The target is an HU family DNA-binding protein.

Target sequence: MAAYTKTALIKDVAEQLGTTTATTTRVLDAILAQIIGKTQDGENVTLKGFGSFRMRESAARQGRNPHTGETMEIPASRRLAFKASKARS

Starting nanobody, numbered sequentially along the chain: EVQLVESGGGLVQAGGSLRLSCAASGSISNVIFMGWYRQAPGKQRVVVASITSSGATIYSNSVKGRFTISRDNAKNTVYLQMNSLKPEDTAVYYCWLLGEDLLFYWGQGTQVTVSS

Predicted structure:
Amino acid sequence: MAAYTKTALIKDVAEQLGTTTATTTRVLDAILAQIIGKTQDGENVTLKGFGSFRMRESAARQGRNPHTGETMEIPASRRLAFKASKARS
Amino acid sequence: EVQLVESGGGLVQAGGSLRLSCAASGSISNVIFMGWYRQAPGKQRVVVASITSSGATIYSNSVKGRFTISRDNAKNTVYLQMNSLKPEDTAVYYCWLLGEDLLFYWGQGTQVTVSS
Repeated sequence: MAAYTKTALIKDVAEQLGTTTATTTRVLDAILAQIIGKTQDGENVTLKGFGSFRMRESAARQGRNPHTGETMEIPASRRLAFKASKARS
Repeated sequence: EVQLVESGGGLVQAGGSLRLSCAASGSISNVIFMGWYRQAPGKQRVVVASITSSGATIYSNSVKGRFTISRDNAKNTVYLQMNSLKPEDTAVYYCWLLGEDLLFYWGQGTQVTVSS
């Protein structure tokens, strides 16, 4: 089953706005880079009516291998997360 | 596993320049963004520059005009040209990337020390 890709999105938006795919790509990439940079800085990025982006962090810790039962190290992780707005939209 | 290795740090006099490099290796299917952040002792980390696969760049205000990020997509390598260095730029600099798994990866860092 084919997915709706970034390329298809850019093409459709460029057509709808009467602009180029090159310009549309530059704007989209800049928006995404700004969201990612601000969340890396620890800020939440909220798009009203849509949702918010944030960094979820987990510290390194010890856990248990579910197959062997042996202690294993779970490394620190940082994940880009999105939470949809609770509005009726 | 994903590994990031930074290089190019060191001691430099104020007003000087350094060029940092970071090579990414391992089982990374696609890299969406790469960049640099820095952390001074007792301070929060701060992203100083990021770059997309298409070459779009974002800089923090504190380094804009002095630092230039670039990347070599064929090698999954990112560079940070640091000019007009100030003592305030003293920090450990970490390369980072965001993969399509939406996880951030970072290296062990390279120390940059700017003497007055």

All structures and outcomes here are computed, with the effect of each edit inferred from a predicted complex rather than measured.

The first variant carries F104->I in the binder's CDR3, and the predicted effect is to weaken binding. The edit replaces an aromatic ring with a smaller, branched side chain. Neither the starting design nor the variant settles into a reliable position on the target, so contacts cannot explain the difference. The starting sequence remains the working design.

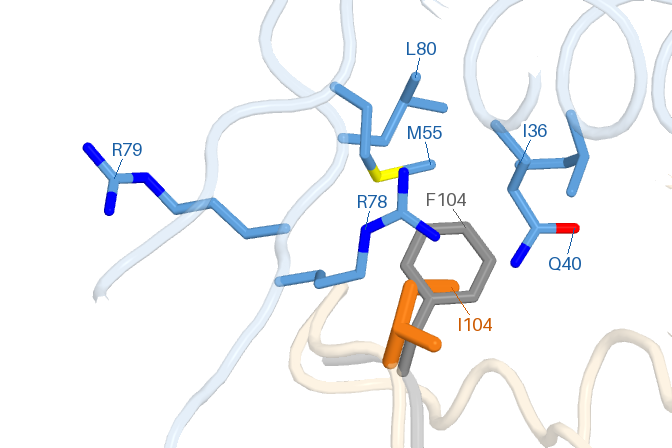
F104->I beside target I36, Q40, M55 and R78 to L80, with the old side chain in gray, the new one in orange and target residues in blue. The close-ups each come from a single predicted structure, whose polar contacts are dashed; the discussion ignores those that don't recur across predictions.

In the F104->R variant, the modelled interaction with the target is weakened. Arginine puts a flexible, positively charged side chain in place of the ring, but the binder's placement is again too uncertain to assign a cause. The edit is dropped.

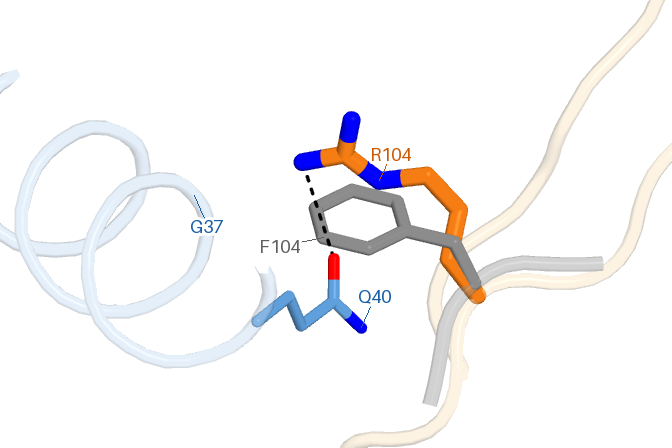
F104->R near target G37 and Q40, with the old binder laid onto the new pose.

For the F104->W variant, we would expect weaker binding than for the working design. Tryptophan keeps the aromatic character and adds bulk, yet it also yields no dependable binding mode to interpret. F104 stays.

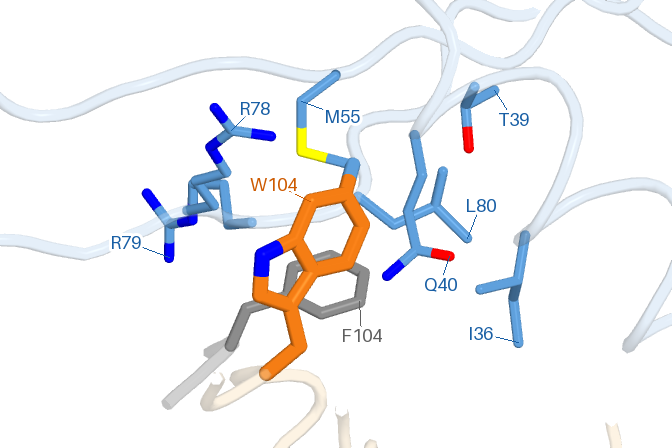
F104->W beside target I36, T39, Q40, M55 and R78 to L80.

G99->K, also in CDR3, is predicted to strengthen binding. The complex now has a defined arrangement, although K99 itself makes no lasting contact with the target, so direct contacts do not explain the gain. Glycine allows unusual backbone freedom, and replacing it may steady the loop in a shape that fits the target. This variant becomes the working design.

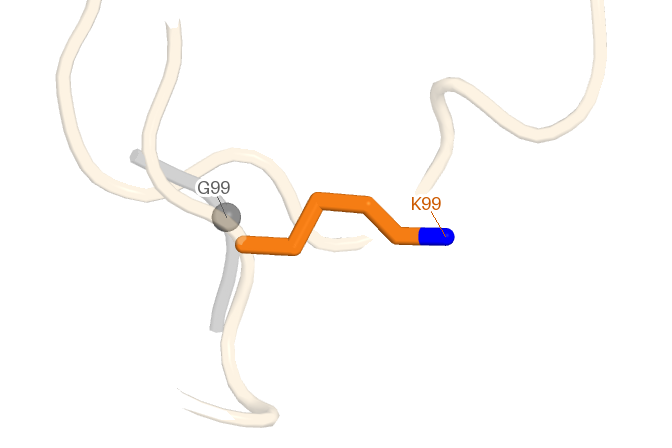
G99->K, with no target residue close enough to be drawn.

In the I28->T/F104->L variant, the computed interaction is about preserved. Binder position 28, in CDR1, has no persistent target contact with either side chain. Binder F104 lies against target I36, Q40, M55, R78, R79 and L80, and its backbone hydrogen-bonds to the backbone of R78. L104 retains that bond and the contacts with Q40 and R78, which suggests that a smaller nonpolar residue can suffice here. Neither edit is kept.

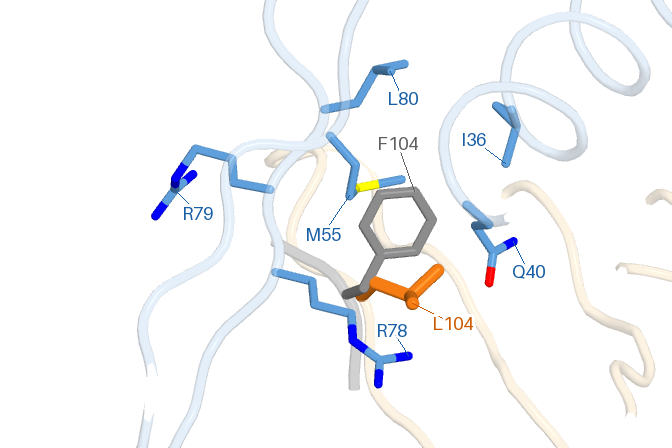
F104->L beside target I36, Q40, M55 and R78 to L80.

With L103->E/F104->I, we would expect binding to be far weaker than the working design's. Binder L103 rests against target R79, next to the broad patch covered by F104, and the variant no longer has a reliable placement. Glutamate might seem a natural partner for arginine, but leucine may be using the nonpolar part of that side chain. This variant cannot separate the two edits, and both are discarded.

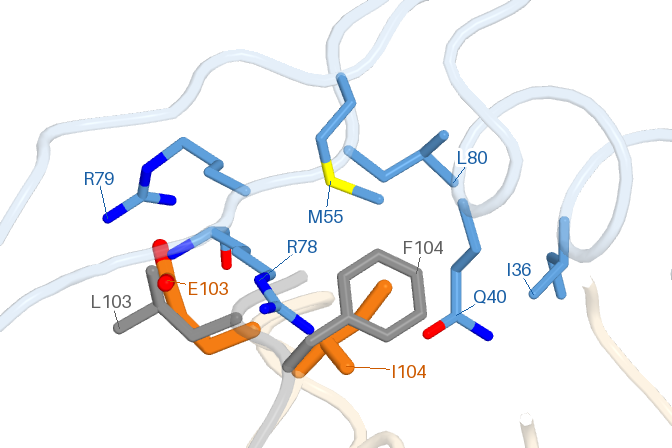
L103->E/F104->I near target I36, Q40, M55 and R78 to L80, with the variant laid onto the earlier design's pose.

The predicted effect of T52->S/S53->D, in CDR2, is stronger binding. Binder T52 touches target D29, and S52 keeps this contact while adding a hydrogen bond to it. Binder S53 has no stable target contact, whereas D53 brings a negative charge close to the equally negative D29, which is normally unfavorable. The new hydrogen bond is a plausible source of the gain, but neither edit is tested alone. Both enter the working design.

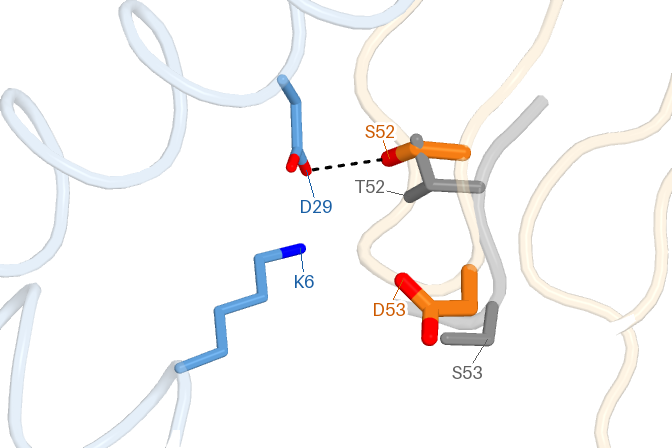
T52->S/S53->D near target K6 and D29.

In the L103->S/F104->H variant, the modelled interaction is greatly weakened. Both CDR3 residues become more polar, and the defined binding mode, with L103 on target R79 and F104 on the patch around I36 and M55, gives way to an uncertain one. Histidine still offers a ring, so the loss may have more to do with reduced nonpolar surface across the pair. The working design is unchanged.

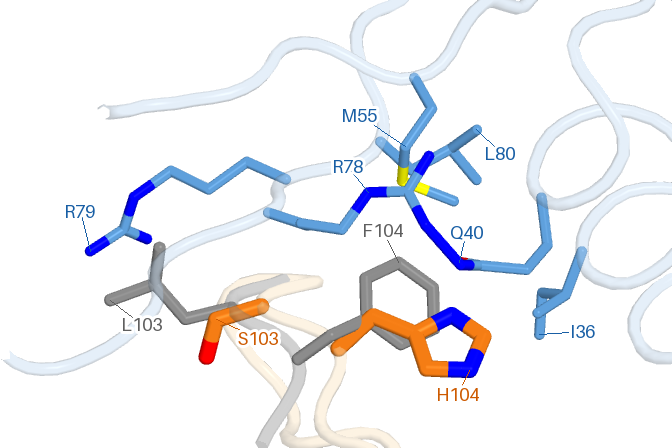
L103->S/F104->H near target I36, Q40, M55 and R78 to L80.

For the CDR2 variant A56->V, we would expect binding to be stronger than the working design's. Binder A56 contacts target D29, and valine extends that contact to R26, about a turn away on the same helix. Even charged residues have nonpolar carbons near the backbone, and the extra methyl groups probably cover more of this surface. V56 is carried forward.

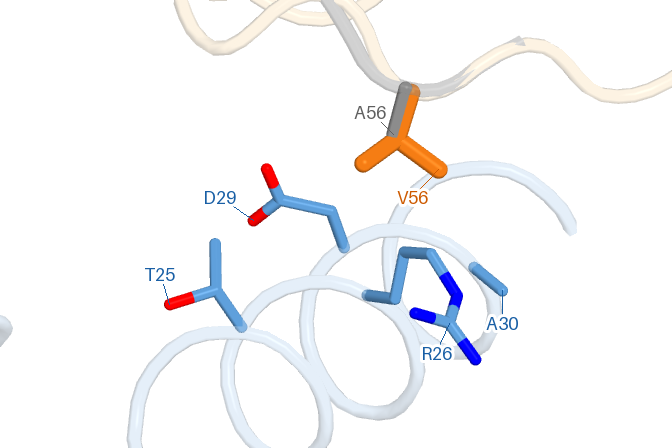
A56->V beside target T25, R26, D29 and A30.

S50->G, at the start of CDR2, is predicted to weaken binding. Binder S50 only grazes target A33, and glycine loses even that. Nearby, binder I58 loses its contact with target A30 while V56 gains one. Removing the side chain may loosen the strand and shift how CDR2 sits on the helix. S50 is retained.

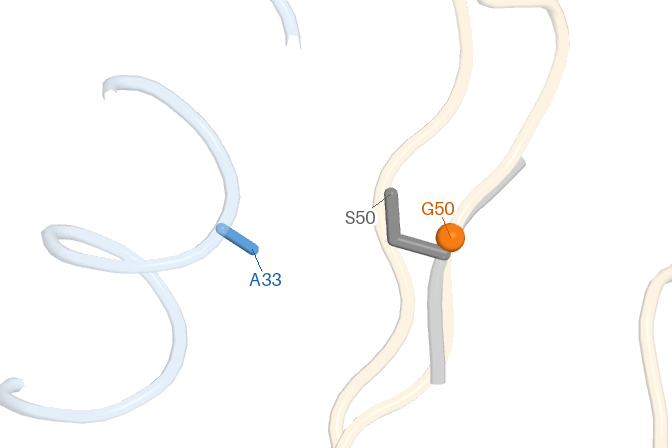
S50->G beside target A33.

In the D101->N variant, the predicted interaction is essentially preserved. Aspartate and asparagine at this CDR3 position each make only marginal contact with target R79. The negative charge therefore appears to contribute little, despite the neighboring arginine. The working design keeps D101.

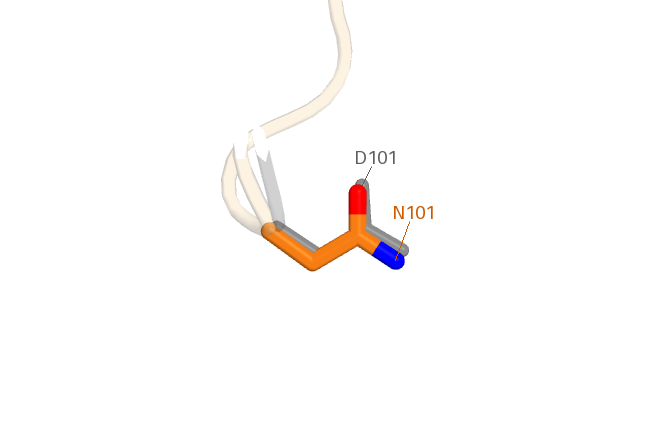
D101->N, with no target residue close enough to be drawn.

For L103->Q/F104->R, the expected binding is much weaker than the working design's. The binder again has no trustworthy placement once the leucine and phenylalanine are gone. Arginine at binder position 104 would bring a positive charge toward target R78 and R79, while glutamine makes position 103 polar. Either could contribute, and the result fits a need for nonpolar side chains in this segment. Neither edit is adopted.

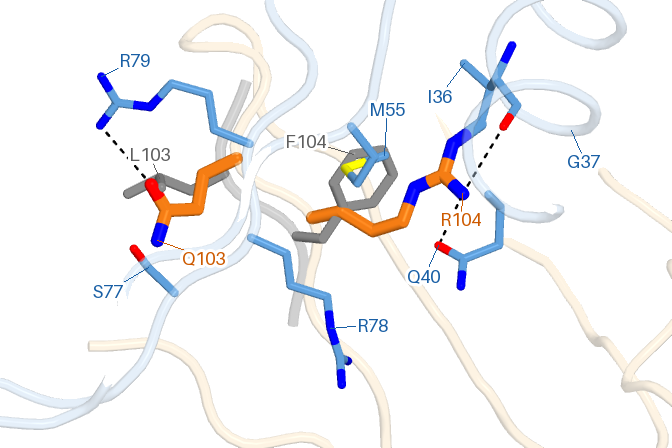
L103->Q/F104->R near target I36, G37, Q40, M55 and S77 to R79.

S54->N, in CDR2, is predicted to leave binding about as it is. Binder S54 hydrogen-bonds to target D29, and asparagine preserves that bond while also reaching target T25. Either small polar side chain seems able to serve the aspartate, and the added contact brings no clear benefit. S54 stays.

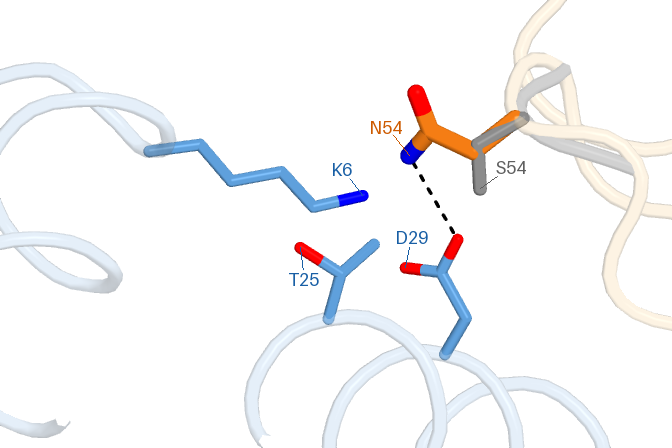
S54->N near target K6, T25 and D29.

In the L103->I variant, the computed interaction is maintained. Isoleucine lies against target R79 just as leucine does. The two have the same size and a similar nonpolar character, so the branching pattern appears to matter little here. The working design retains L103.

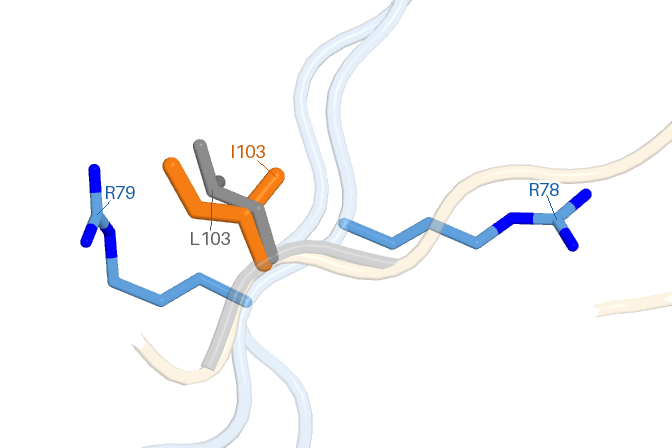
L103->I beside target R78 and R79.

For F104->I, now made on the current working design, we would expect binding on par with that design's. I104 keeps the backbone hydrogen bond to target R78 and contacts with Q40, M55 and R78, while giving up I36, R79 and L80. The same edit is unfavorable in the starting sequence, so its effect seems to depend on the rest of the binder. Its tolerance here also points to L103->E as the likelier cause of the large loss with L103->E/F104->I, although CDR2 has changed since. F104 is kept.

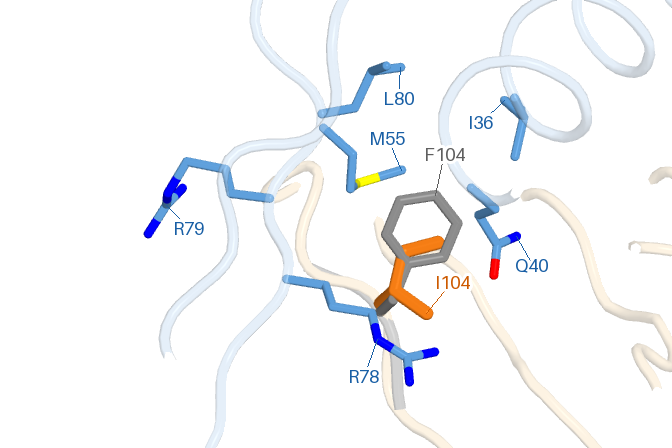
F104->I beside target I36, Q40, M55 and R78 to L80.

The predicted effect of F33->S, in CDR1, is to weaken binding. Binder F33 covers target L32, A33 and I36, a nonpolar stretch of helix, whereas serine just brushes I36. Elsewhere, binder R45 stops resting against target Q40, and V56 picks up A30. A small polar side chain probably leaves this hydrophobic surface poorly covered. The edit is dropped.

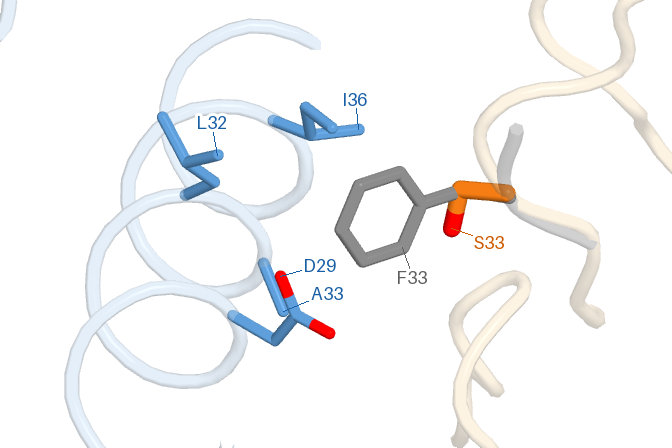
F33->S beside target D29, L32, A33 and I36.

In the F33->V/S54->Y variant, the modelled interaction is weakened. Binder V33 still meets target A33 and I36 but no longer reaches L32. Binder Y54 touches target T25 and lacks the hydrogen bond that serine makes to D29. New contacts from binder V56 to target A30 and from binder L98 to target L80 evidently do not compensate. Either edit could account for the decline, and neither is kept.

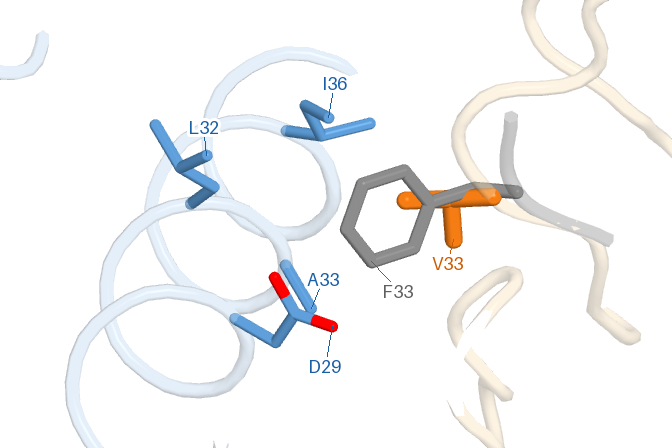
F33->V beside target D29, L32, A33 and I36.

The best design overall carries G99->K, T52->S/S53->D and A56->V. It is predicted to bind far better than the starting nanobody, with moderate confidence in the modelled interface.

Final sequence: EVQLVESGGGLVQAGGSLRLSCAASGSISNVIFMGWYRQAPGKQRVVVASISDSGVTIYSNSVKGRFTISRDNAKNTVYLQMNSLKPEDTAVYYCWLLKEDLLFYWGQGTQVTVSS

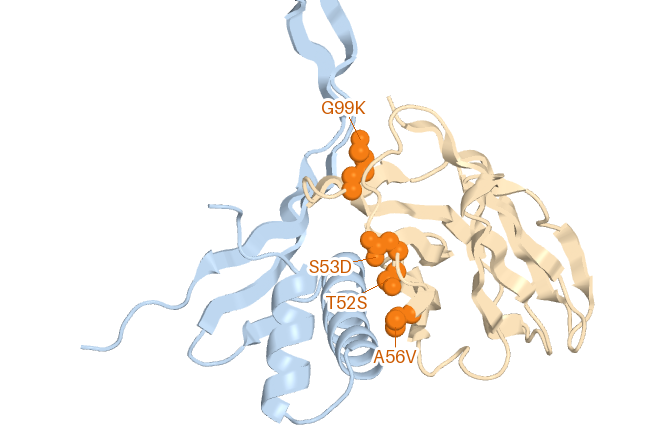
The whole final complex, with the target in pale blue, the binder in pale orange and side chains that differ from the start as orange spheres.

Against this target, the predictions favor nonpolar coverage of a helix and the adjacent strand, with hydrogen bonds at the edges. On the helix, binder F33 suits target L32, A33 and I36 as a large hydrophobic residue, supported by W96 and L98 on I36 and by I58 on A30 and A33. Target D29 is served by small hydrogen-bond donors, namely serine at binder position 52 and serine or asparagine at 54. Valine is favored over alanine at binder position 56, where it reaches target R26.

Along the strand, binder L102 and F104 pair their backbones with target L80 and R78. The predictions favor leucine or isoleucine at binder position 103 and a nonpolar residue at 104, where phenylalanine makes the broadest contact but leucine and isoleucine are tolerated once K99 is present. Lysine is favored over glycine at 99, apparently for indirect reasons. The framework also contributes, though no variant tests it: binder Y37 hydrogen-bonds to target R78, R45 forms a salt bridge with E57, V47 meets G37 and Q40, and W106 lies along A76 to R78.

The predictions argue against shrinking binder F33, removing the side chain at position 50 and, less certainly, giving up the hydrogen bond from position 54 to target D29. Above all, they disfavor paired edits at binder positions 103 and 104 that put a polar or charged residue at 103, even an acidic one beside the target's arginines.